A phenylalanine on a loop of FABP3, a fatty acid-binding protein, marks the site studied here, next to a largely hydrophobic helical patch. The binder is a 93-residue minibinder. All structures and outcomes are computed, so each verdict comes from a modelled interface and none from an experiment.

Target sequence: MEEFIGKWKSEESEGFEDYLKALGVALPLRKIAAMQNPTVVVKDNEDGTYTVSTITTFKSHTVTFKLDVEQDEDTPDGRKVKTTFTMEDGKLLQHQMLNGEVSSKLVRELVDGKLKITATAGDAIYIRTYTKE

Starting binder: EEHFELLFSLDDFLQILEEIYEEYKDDFEEFVEQLQELVDIVFDEEKENNPNFTPETERRFEELRRKLKDLAKIGDPEAAKEQFRRYLEEFFQ

The two are predicted to dock like this:
Amino acid sequence: MEEFIGKWKSEESEGFEDYLKALGVALPLRKIAAMQNPTVVVKDNEDGTYTVSTITTFKSHTVTFKLDVEQDEDTPDGRKVKTTFTMEDGKLLQHQMLNGEVSSKLVRELVDGKLKITATAGDAIYIRTYTKE
Amino acid sequence: EEHFELLFSLDDFLQILEEIYEEYKDDFEEFVEQLQELVDIVFDEEKENNPNFTPETERRFEELRRKLKDLAKIGDPEAAKEQFRRYLEEFFQ
């Protein structure tokens, strides 16, 4: 977790609109979301929990979590999921469960000092890279 | 002194208007429905997230929605796009 702590500014992305479409997001919201340049902030709350915030000019989304503990999450796109964060091989994984099935899986990893987030929904794959501020 | 201020800009609306037009220009009814959805999404997000959201903001969105119903009578996607551009320009005055 320590290597993820900090403020990360979006650099490049690929596949975001197809990912949102696979999640059932309508075209206007997909386009609105694709226009944003997100900042990701990861905090250690020093009480056994962490916070991941995704911040844009238009909208912000925050999740406070404990590793390996399933919890409720209301996603920015309107899903009500059960979300679990786990650490595997230095990667921060997030599974979002909807109606007993995986709705989306997110993998956060450091690649050459940059944060790379890979998100999947069905066959759609979304990749975004961030640089540390 | 700040009676009307949005997080979502006129340029943001116009960019998305062009994308909706390119995708739906062959289906006028769907084109208009997507414009209605655009306005509804922006309204909901502004209401939730804009600290400067006021009753005036809400009244302006209601007026824009009413004007969108009149677009459905035009029947031509290009003409409706240009008319919606004018509605957006008035909306941001």

At the start, the binder's first helix lies against the target's L27, K31, I32 and M35, and its second against P28, L29, F58 and K59. The loop before the first helix also reaches the target's I32 and F58. Each trial alters the incumbent, the best design so far, and is compared with it. Replaced residues always belong to the binder, and the residues they touch to the target.

## Trial 1: position 19

Problem: E19, in the first helix, lies against the target's K31 and forms a salt bridge with it. Is E to A at position 19 expected to raise or lower affinity?

Solution: It is expected to raise it, and the variant becomes the incumbent. A19 still touches K31, though the salt bridge goes, as does the contact of the binder's I41 with the target's P28. A close fit against the lysine may matter more than pairing with its charge.

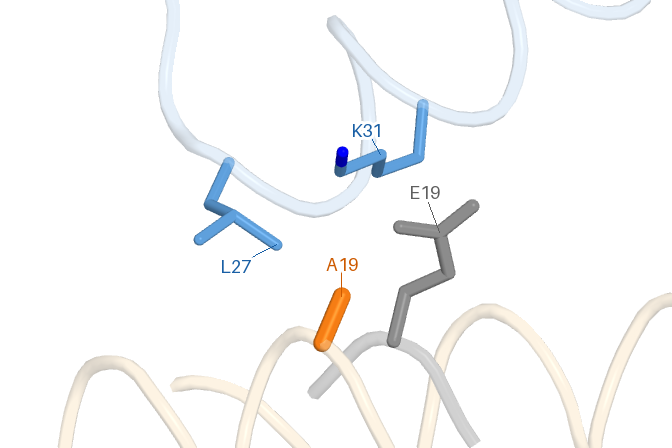
E to A at position 19 near L27 and K31, with the old side chain gray, the new one orange and target residues blue. Each close-up shows one of several predicted models, with close polar atoms joined by dashes; a bond that most other predictions lack is treated as absent in the text.

## Trial 2: position 41

Problem: I41, in the second helix, rests on the target's L29 and I32. Would one anticipate weaker predicted binding from I to L at position 41?

Solution: No, comparable binding is predicted, and the incumbent stays. L41 keeps both contacts and adds the target's P28, which the binder's E37 now also touches. The two similarly sized hydrocarbons seem to suit this patch equally.

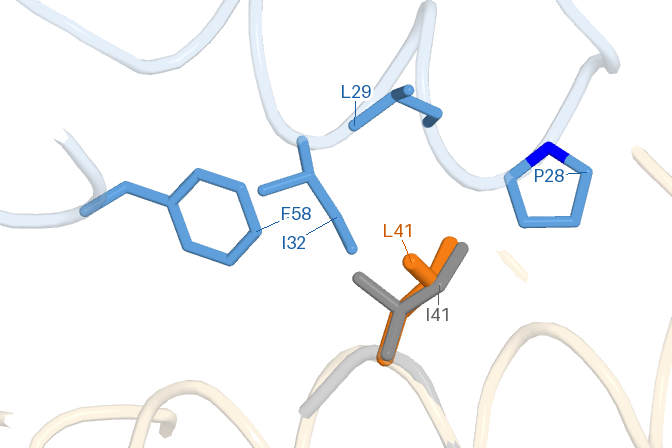
I to L at position 41, with the target's P28, L29, I32 and F58.

## Trial 3: position 41

Problem: True or false: I to N at position 41, against the target's L29 and I32, would cost the binder some predicted binding.

Solution: True, a great deal is lost, and the replacement is dropped. The binder can no longer be placed reliably on the target. A polar amide probably finds no hydrogen-bond partner among these hydrophobic side chains.

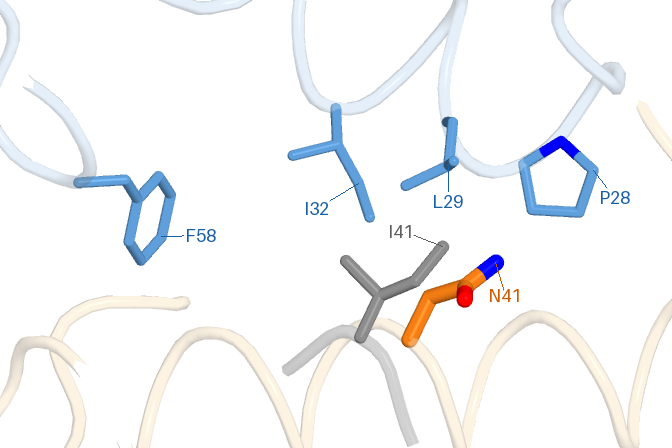
I to N at position 41, with the target's P28, L29, I32 and F58.

## Trial 4: positions 16 and 45

Problem: I16, in the first helix, touches the target's K31, I32 and M35. E45, in the second, touches F58 and forms a salt bridge with K59. Is predicted binding enhanced by I to V at position 16 with E to A at position 45?

Solution: Yes, and both enter the incumbent. V16 keeps K31 and M35, while A45 keeps only F58. The binder's L7, F8 and I41 gain the target's T57, M35 and P28, respectively. Smaller side chains may let the surfaces settle together, though neither replacement can be credited alone.

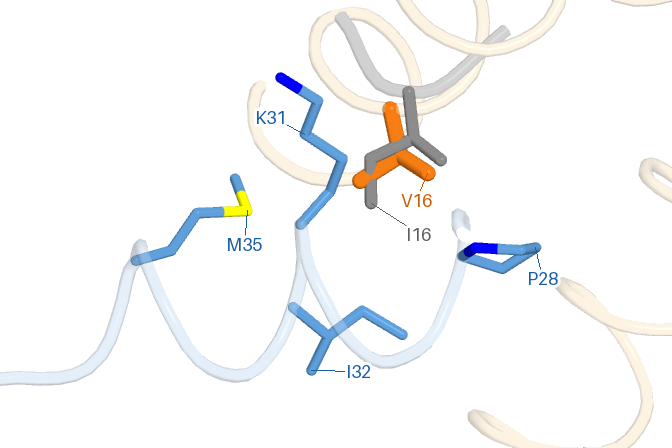
I to V at position 16, with the target's P28, K31, I32 and M35.

## Trial 5: position 49

Problem: N49, in the second helix, hydrogen-bonds to the backbone of the target's F58. Could N to P at position 49 boost predicted affinity?

Solution: No, predicted binding falls sharply, and N49 stays. P49 touches F58 without the hydrogen bond, and the binder's F8 loses F58. Proline cannot donate a hydrogen bond and may also distort the helix.

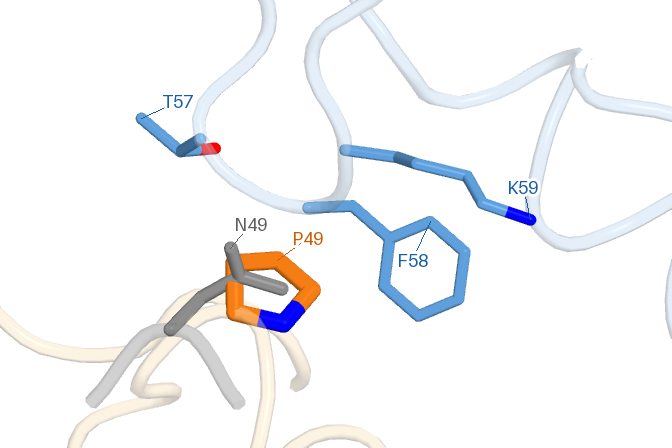
N to P at position 49, with the target's T57, F58 and K59.

## Trial 6: position 19

Problem: A19 sits against the target's K31. Is A to M at position 19 expected to strengthen or weaken binding?

Solution: It is expected to weaken it greatly, so alanine remains. M19 still touches K31, but the binder's F8 loses the target's M35. The longer side chain may nudge the first helix out of place.

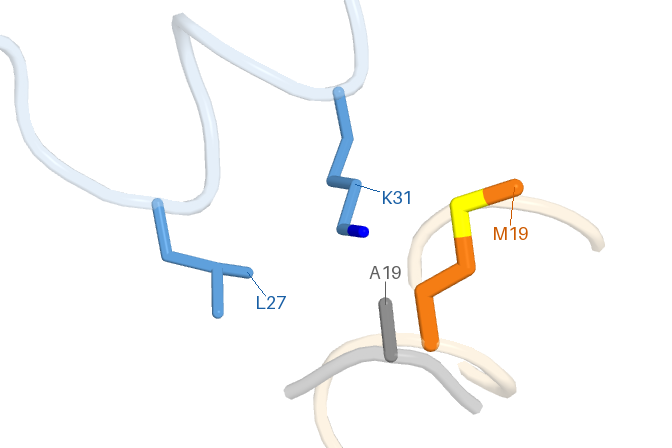
A to M at position 19, with the target's L27 and K31.

## Trial 7: positions 16 and 34

Problem: V16 touches the target's K31 and M35, and Q34, in the second helix, touches P28. Would one anticipate poorer modelled binding from V to F at position 16 with Q to V at position 34?

Solution: Yes, far poorer binding is predicted, and neither is kept. No dependable arrangement of the complex emerges. The ring could crowd the target's helix, or the branched valine could unsettle the binder's, and this trial cannot separate the two.

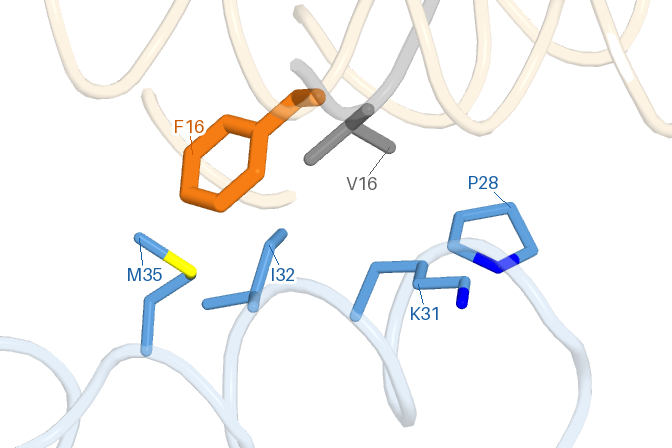
V to F at position 16, with the target's P28, K31, I32 and M35.

## Trial 8: position 19

Problem: True or false: A to L at position 19, where alanine meets the target's K31, would reduce predicted binding.

Solution: True, and severely, so the incumbent stands. The binder's placement becomes uncertain. With glutamate, methionine and leucine all trailing alanine, there seems to be little room beside K31.

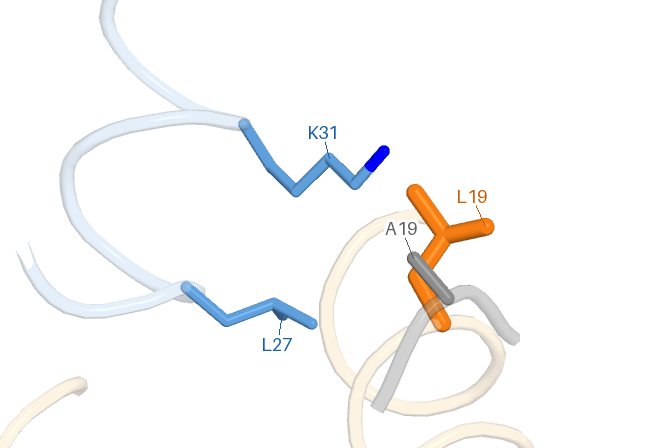
A to L at position 19, with the target's L27 and K31.

## Trial 9: positions 8 and 18

Problem: F8, in the loop, touches the target's I32, M35 and F58, while E18, in the first helix, has no lasting contact. Is modelled binding enhanced by F to L at position 8 with E to D at position 18?

Solution: No, it is essentially unaltered, and neither is adopted. L8 touches only F58, and D18 makes no persistent contact. The binder's Q34 and I41 lose the target's P28 and I32, respectively. The contacts do not explain why these losses cost nothing evident.

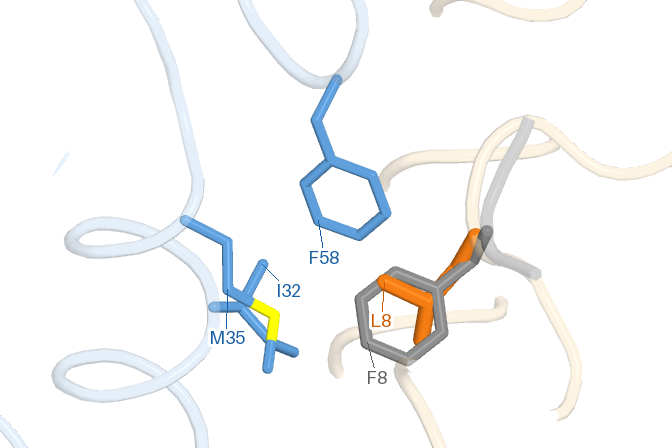
F to L at position 8, with the target's I32, M35 and F58.

## Trial 10: positions 15 and 41

Problem: Q15, in the first helix, touches the target's M35, and I41 covers P28, L29 and I32. Could Q to V at position 15 with I to M at position 41 boost computed affinity?

Solution: No, the pair is predicted to reduce it and is set aside. V15 only grazes M35, M41 keeps P28 and L29 but not I32, and the binder's F8 loses the target's F58. Valine's short reach or methionine's different shape could be responsible.

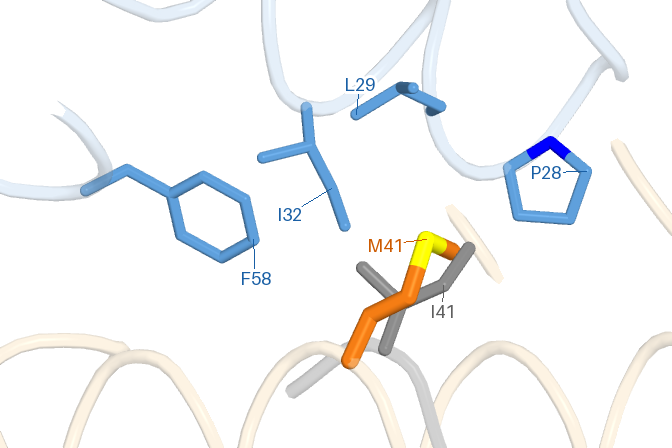
I to M at position 41, with the target's P28, L29, I32 and F58.

## Trial 11: positions 8 and 37

Problem: F8 meets the target's I32, M35 and F58, and E37, in the second helix, meets P28. Is F to W at position 8 with E to V at position 37 expected to raise or lower affinity?

Solution: It is expected to lower it, and neither is retained. W8 loses M35, while V37 keeps P28. The binder's I41 gains the target's F58, but its L7 loses T57. The larger ring may shift the loop, although valine could also be to blame.

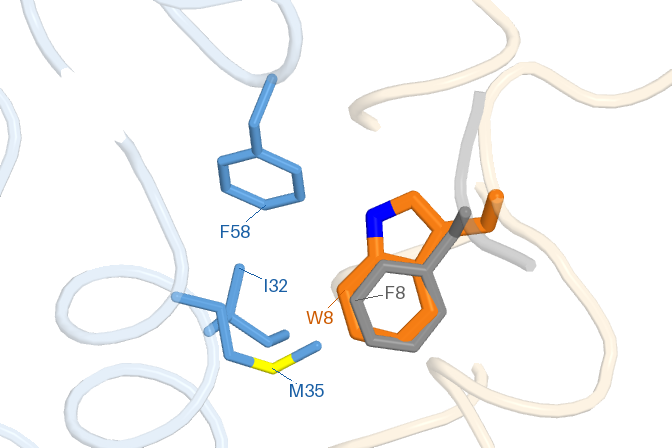
F to W at position 8, with the target's I32, M35 and F58.

## Trial 12: position 8

Problem: Would one anticipate weaker predicted binding from F to R at position 8, where the ring contacts the target's I32, M35 and F58?

Solution: Yes, binding is predicted to be weaker, so F8 stays. R8 holds no stable contact. The binder's L6 moves onto the target's I32 and F58, its I41 gains F58, and its L7 loses T57. The hydrophobic patch apparently disfavors a charge, and neighbors compensate incompletely.

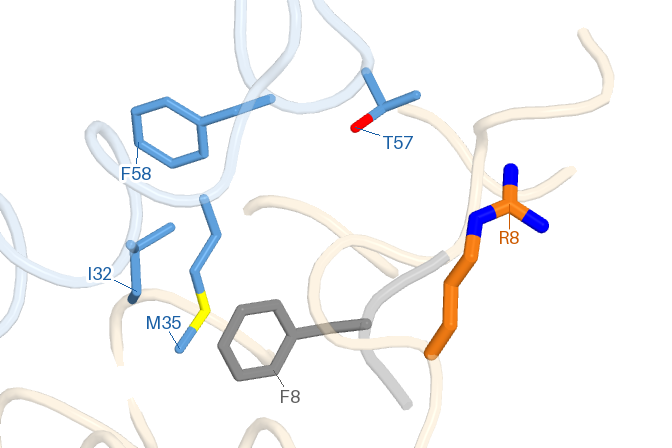
F to R at position 8, with the target's I32, M35, T57 and F58.

## Trial 13: position 37

Problem: E37 lies against the target's P28. True or false: E to M at position 37 would cost the binder some predicted binding.

Solution: False, predicted binding improves, and the variant becomes the incumbent. M37 keeps P28 and also reaches the target's A26. A long, flexible, nonpolar side chain probably suits these small hydrophobic residues better than a carboxylate does.

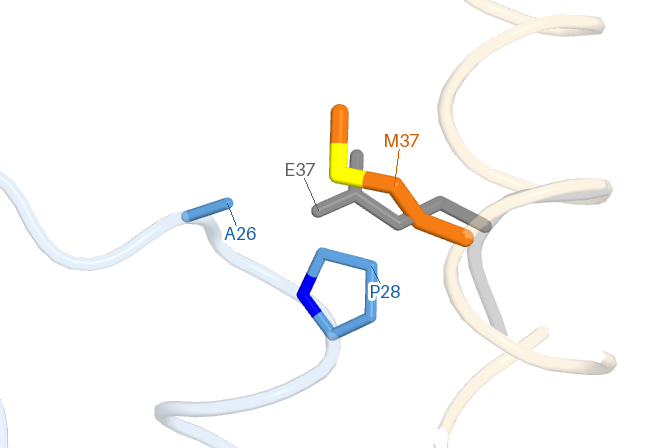
E to M at position 37, with the target's A26 and P28.

## Trial 14: position 31

Problem: The binder's F31, in the second helix, has no lasting target contact. Is predicted binding enhanced by F to L at position 31?

Solution: No, it is essentially unaltered, and F31 is kept. L31 also stays off the target, and leucine presumably fills much the same role within the binder.

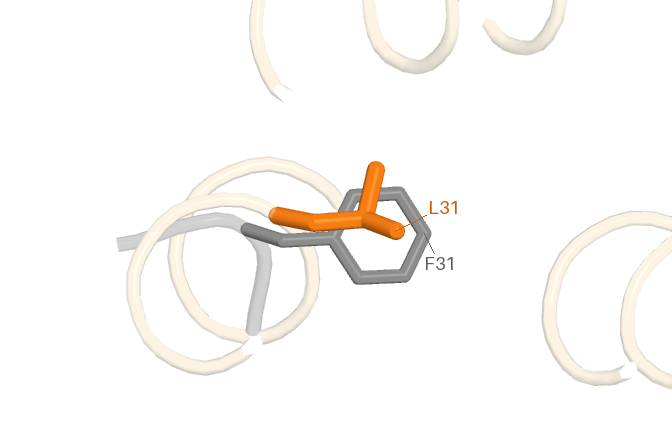
F to L at position 31, with no target residue close enough to draw.

## Trial 15: position 16

Problem: V16 now touches the target's P28, K31 and M35. Could V to L at position 16 boost modelled affinity?

Solution: No, it is predicted to reduce it, and valine stays. L16 trades P28 for I32, while the binder's F8 and Q15 both lose the target's M35. The extra bulk may hold these neighbors away from the surface.

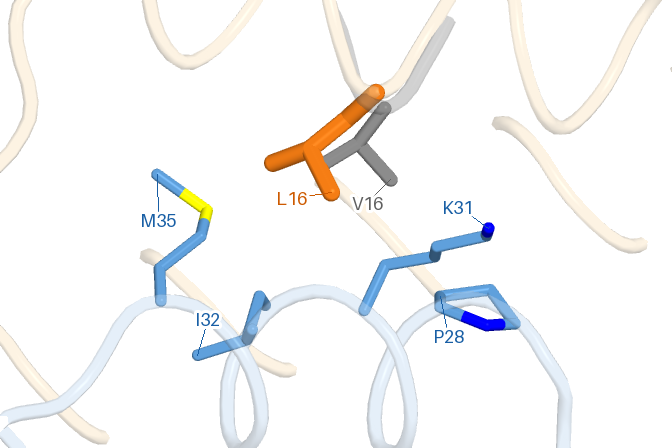
V to L at position 16, with the target's P28, K31, I32 and M35.

## Trial 16: positions 8 and 34

Problem: F8 touches the target's I32, M35 and F58, and Q34 touches P28. Is F to L at position 8 with Q to N at position 34 expected to strengthen or weaken binding?

Solution: It is expected to do neither, and the incumbent stands. L8 again keeps only F58, and N34 still reaches P28. A smaller hydrophobic residue seems sufficient at position 8, though leucine is tested only in pairs.

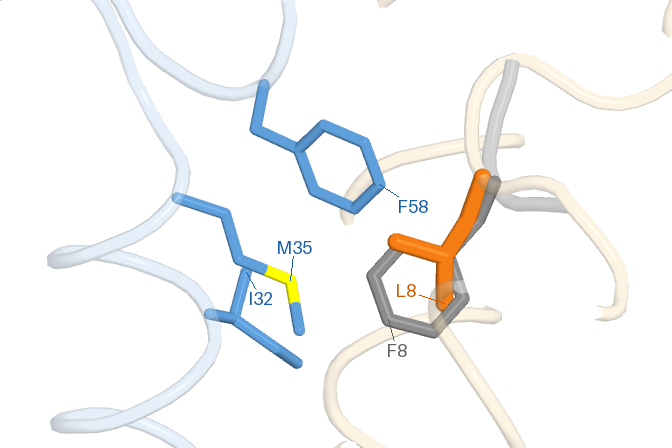
F to L at position 8, with the target's I32, M35 and F58.

## Trial 17: position 4

Problem: F4, in the loop, makes no persistent target contact. Would one anticipate weaker predicted binding from F to I at position 4?

Solution: No, similar binding is expected, and F4 remains. I4 does not engage the target either, which probably explains the indifference.

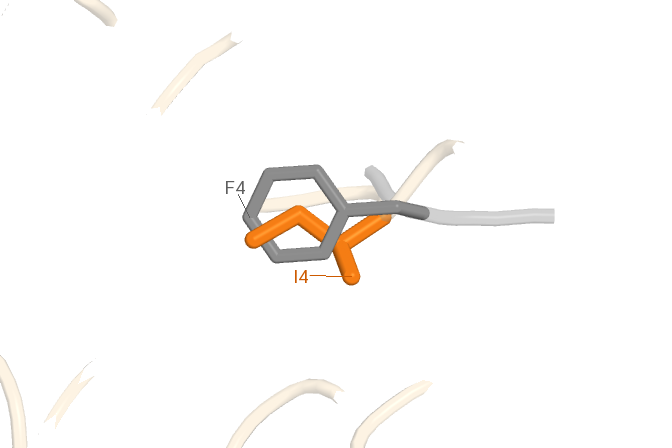
F to I at position 4, with no target residue close enough to draw.

## Trial 18: position 18

Problem: E18 has no stable hold on the target. True or false: E to D at position 18, on its own, would cost some predicted binding.

Solution: False, predicted binding holds level, and the incumbent is unchanged. D18 keeps the charge and likewise stays clear of the target, so its shorter reach seems immaterial.

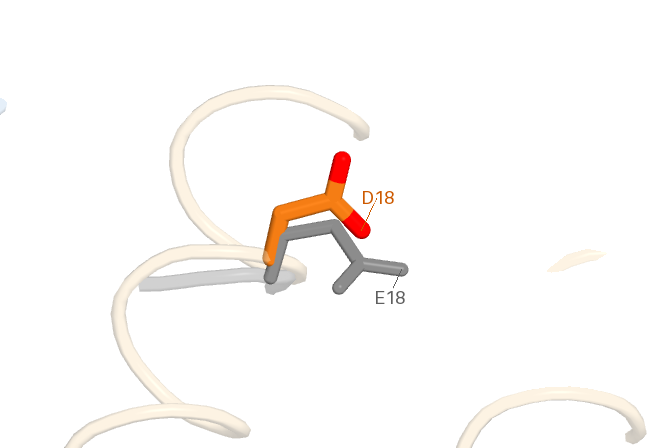
E to D at position 18, with no target residue close enough to draw.

## What the target wants

The best design is the incumbent from trial 13. It carries I to V at position 16, E to A at positions 19 and 45, and E to M at position 37. Its modelled interface is confident, and it is predicted to bind far better than the start.

Final binder: EEHFELLFSLDDFLQVLEAIYEEYKDDFEEFVEQLQMLVDIVFDAEKENNPNFTPETERRFEELRRKLKDLAKIGDPEAAKEQFRRYLEEFFQ

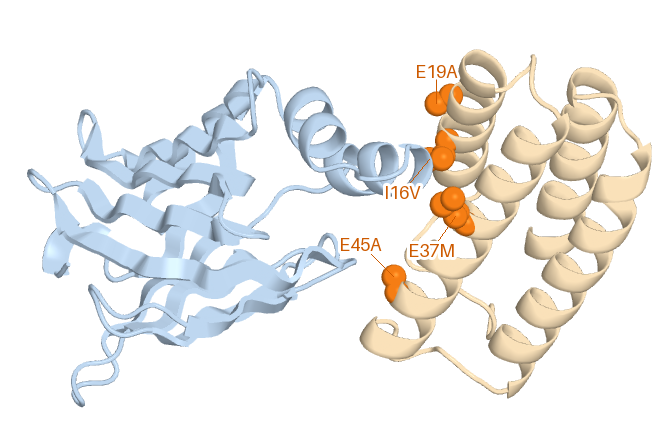
The whole final complex, with the target pale blue, the binder pale orange and side chains that differ from the start as orange spheres.

The predictions favor a close, mostly nonpolar fit. On the binder's first helix, they favor small side chains: alanine at 19 against the target's K31, and valine at 16 against P28, K31 and M35. On the second, they favor methionine at 37 over the target's A26 and P28, isoleucine or leucine at 41 on P28, L29 and I32, and asparagine at 49 hydrogen-bonding to the F58 backbone. The target's F58 also takes phenylalanine, or apparently leucine, at binder position 8 and alanine at 45, the latter tested only alongside V16.

Neither starting salt bridge appears necessary, and conservative replacements at the outlying binder positions 4, 18 and 31 make little predicted difference. The predictions argue against bulk at 16 or 19, a positive charge at 8, a polar amide at 41 and proline at 49.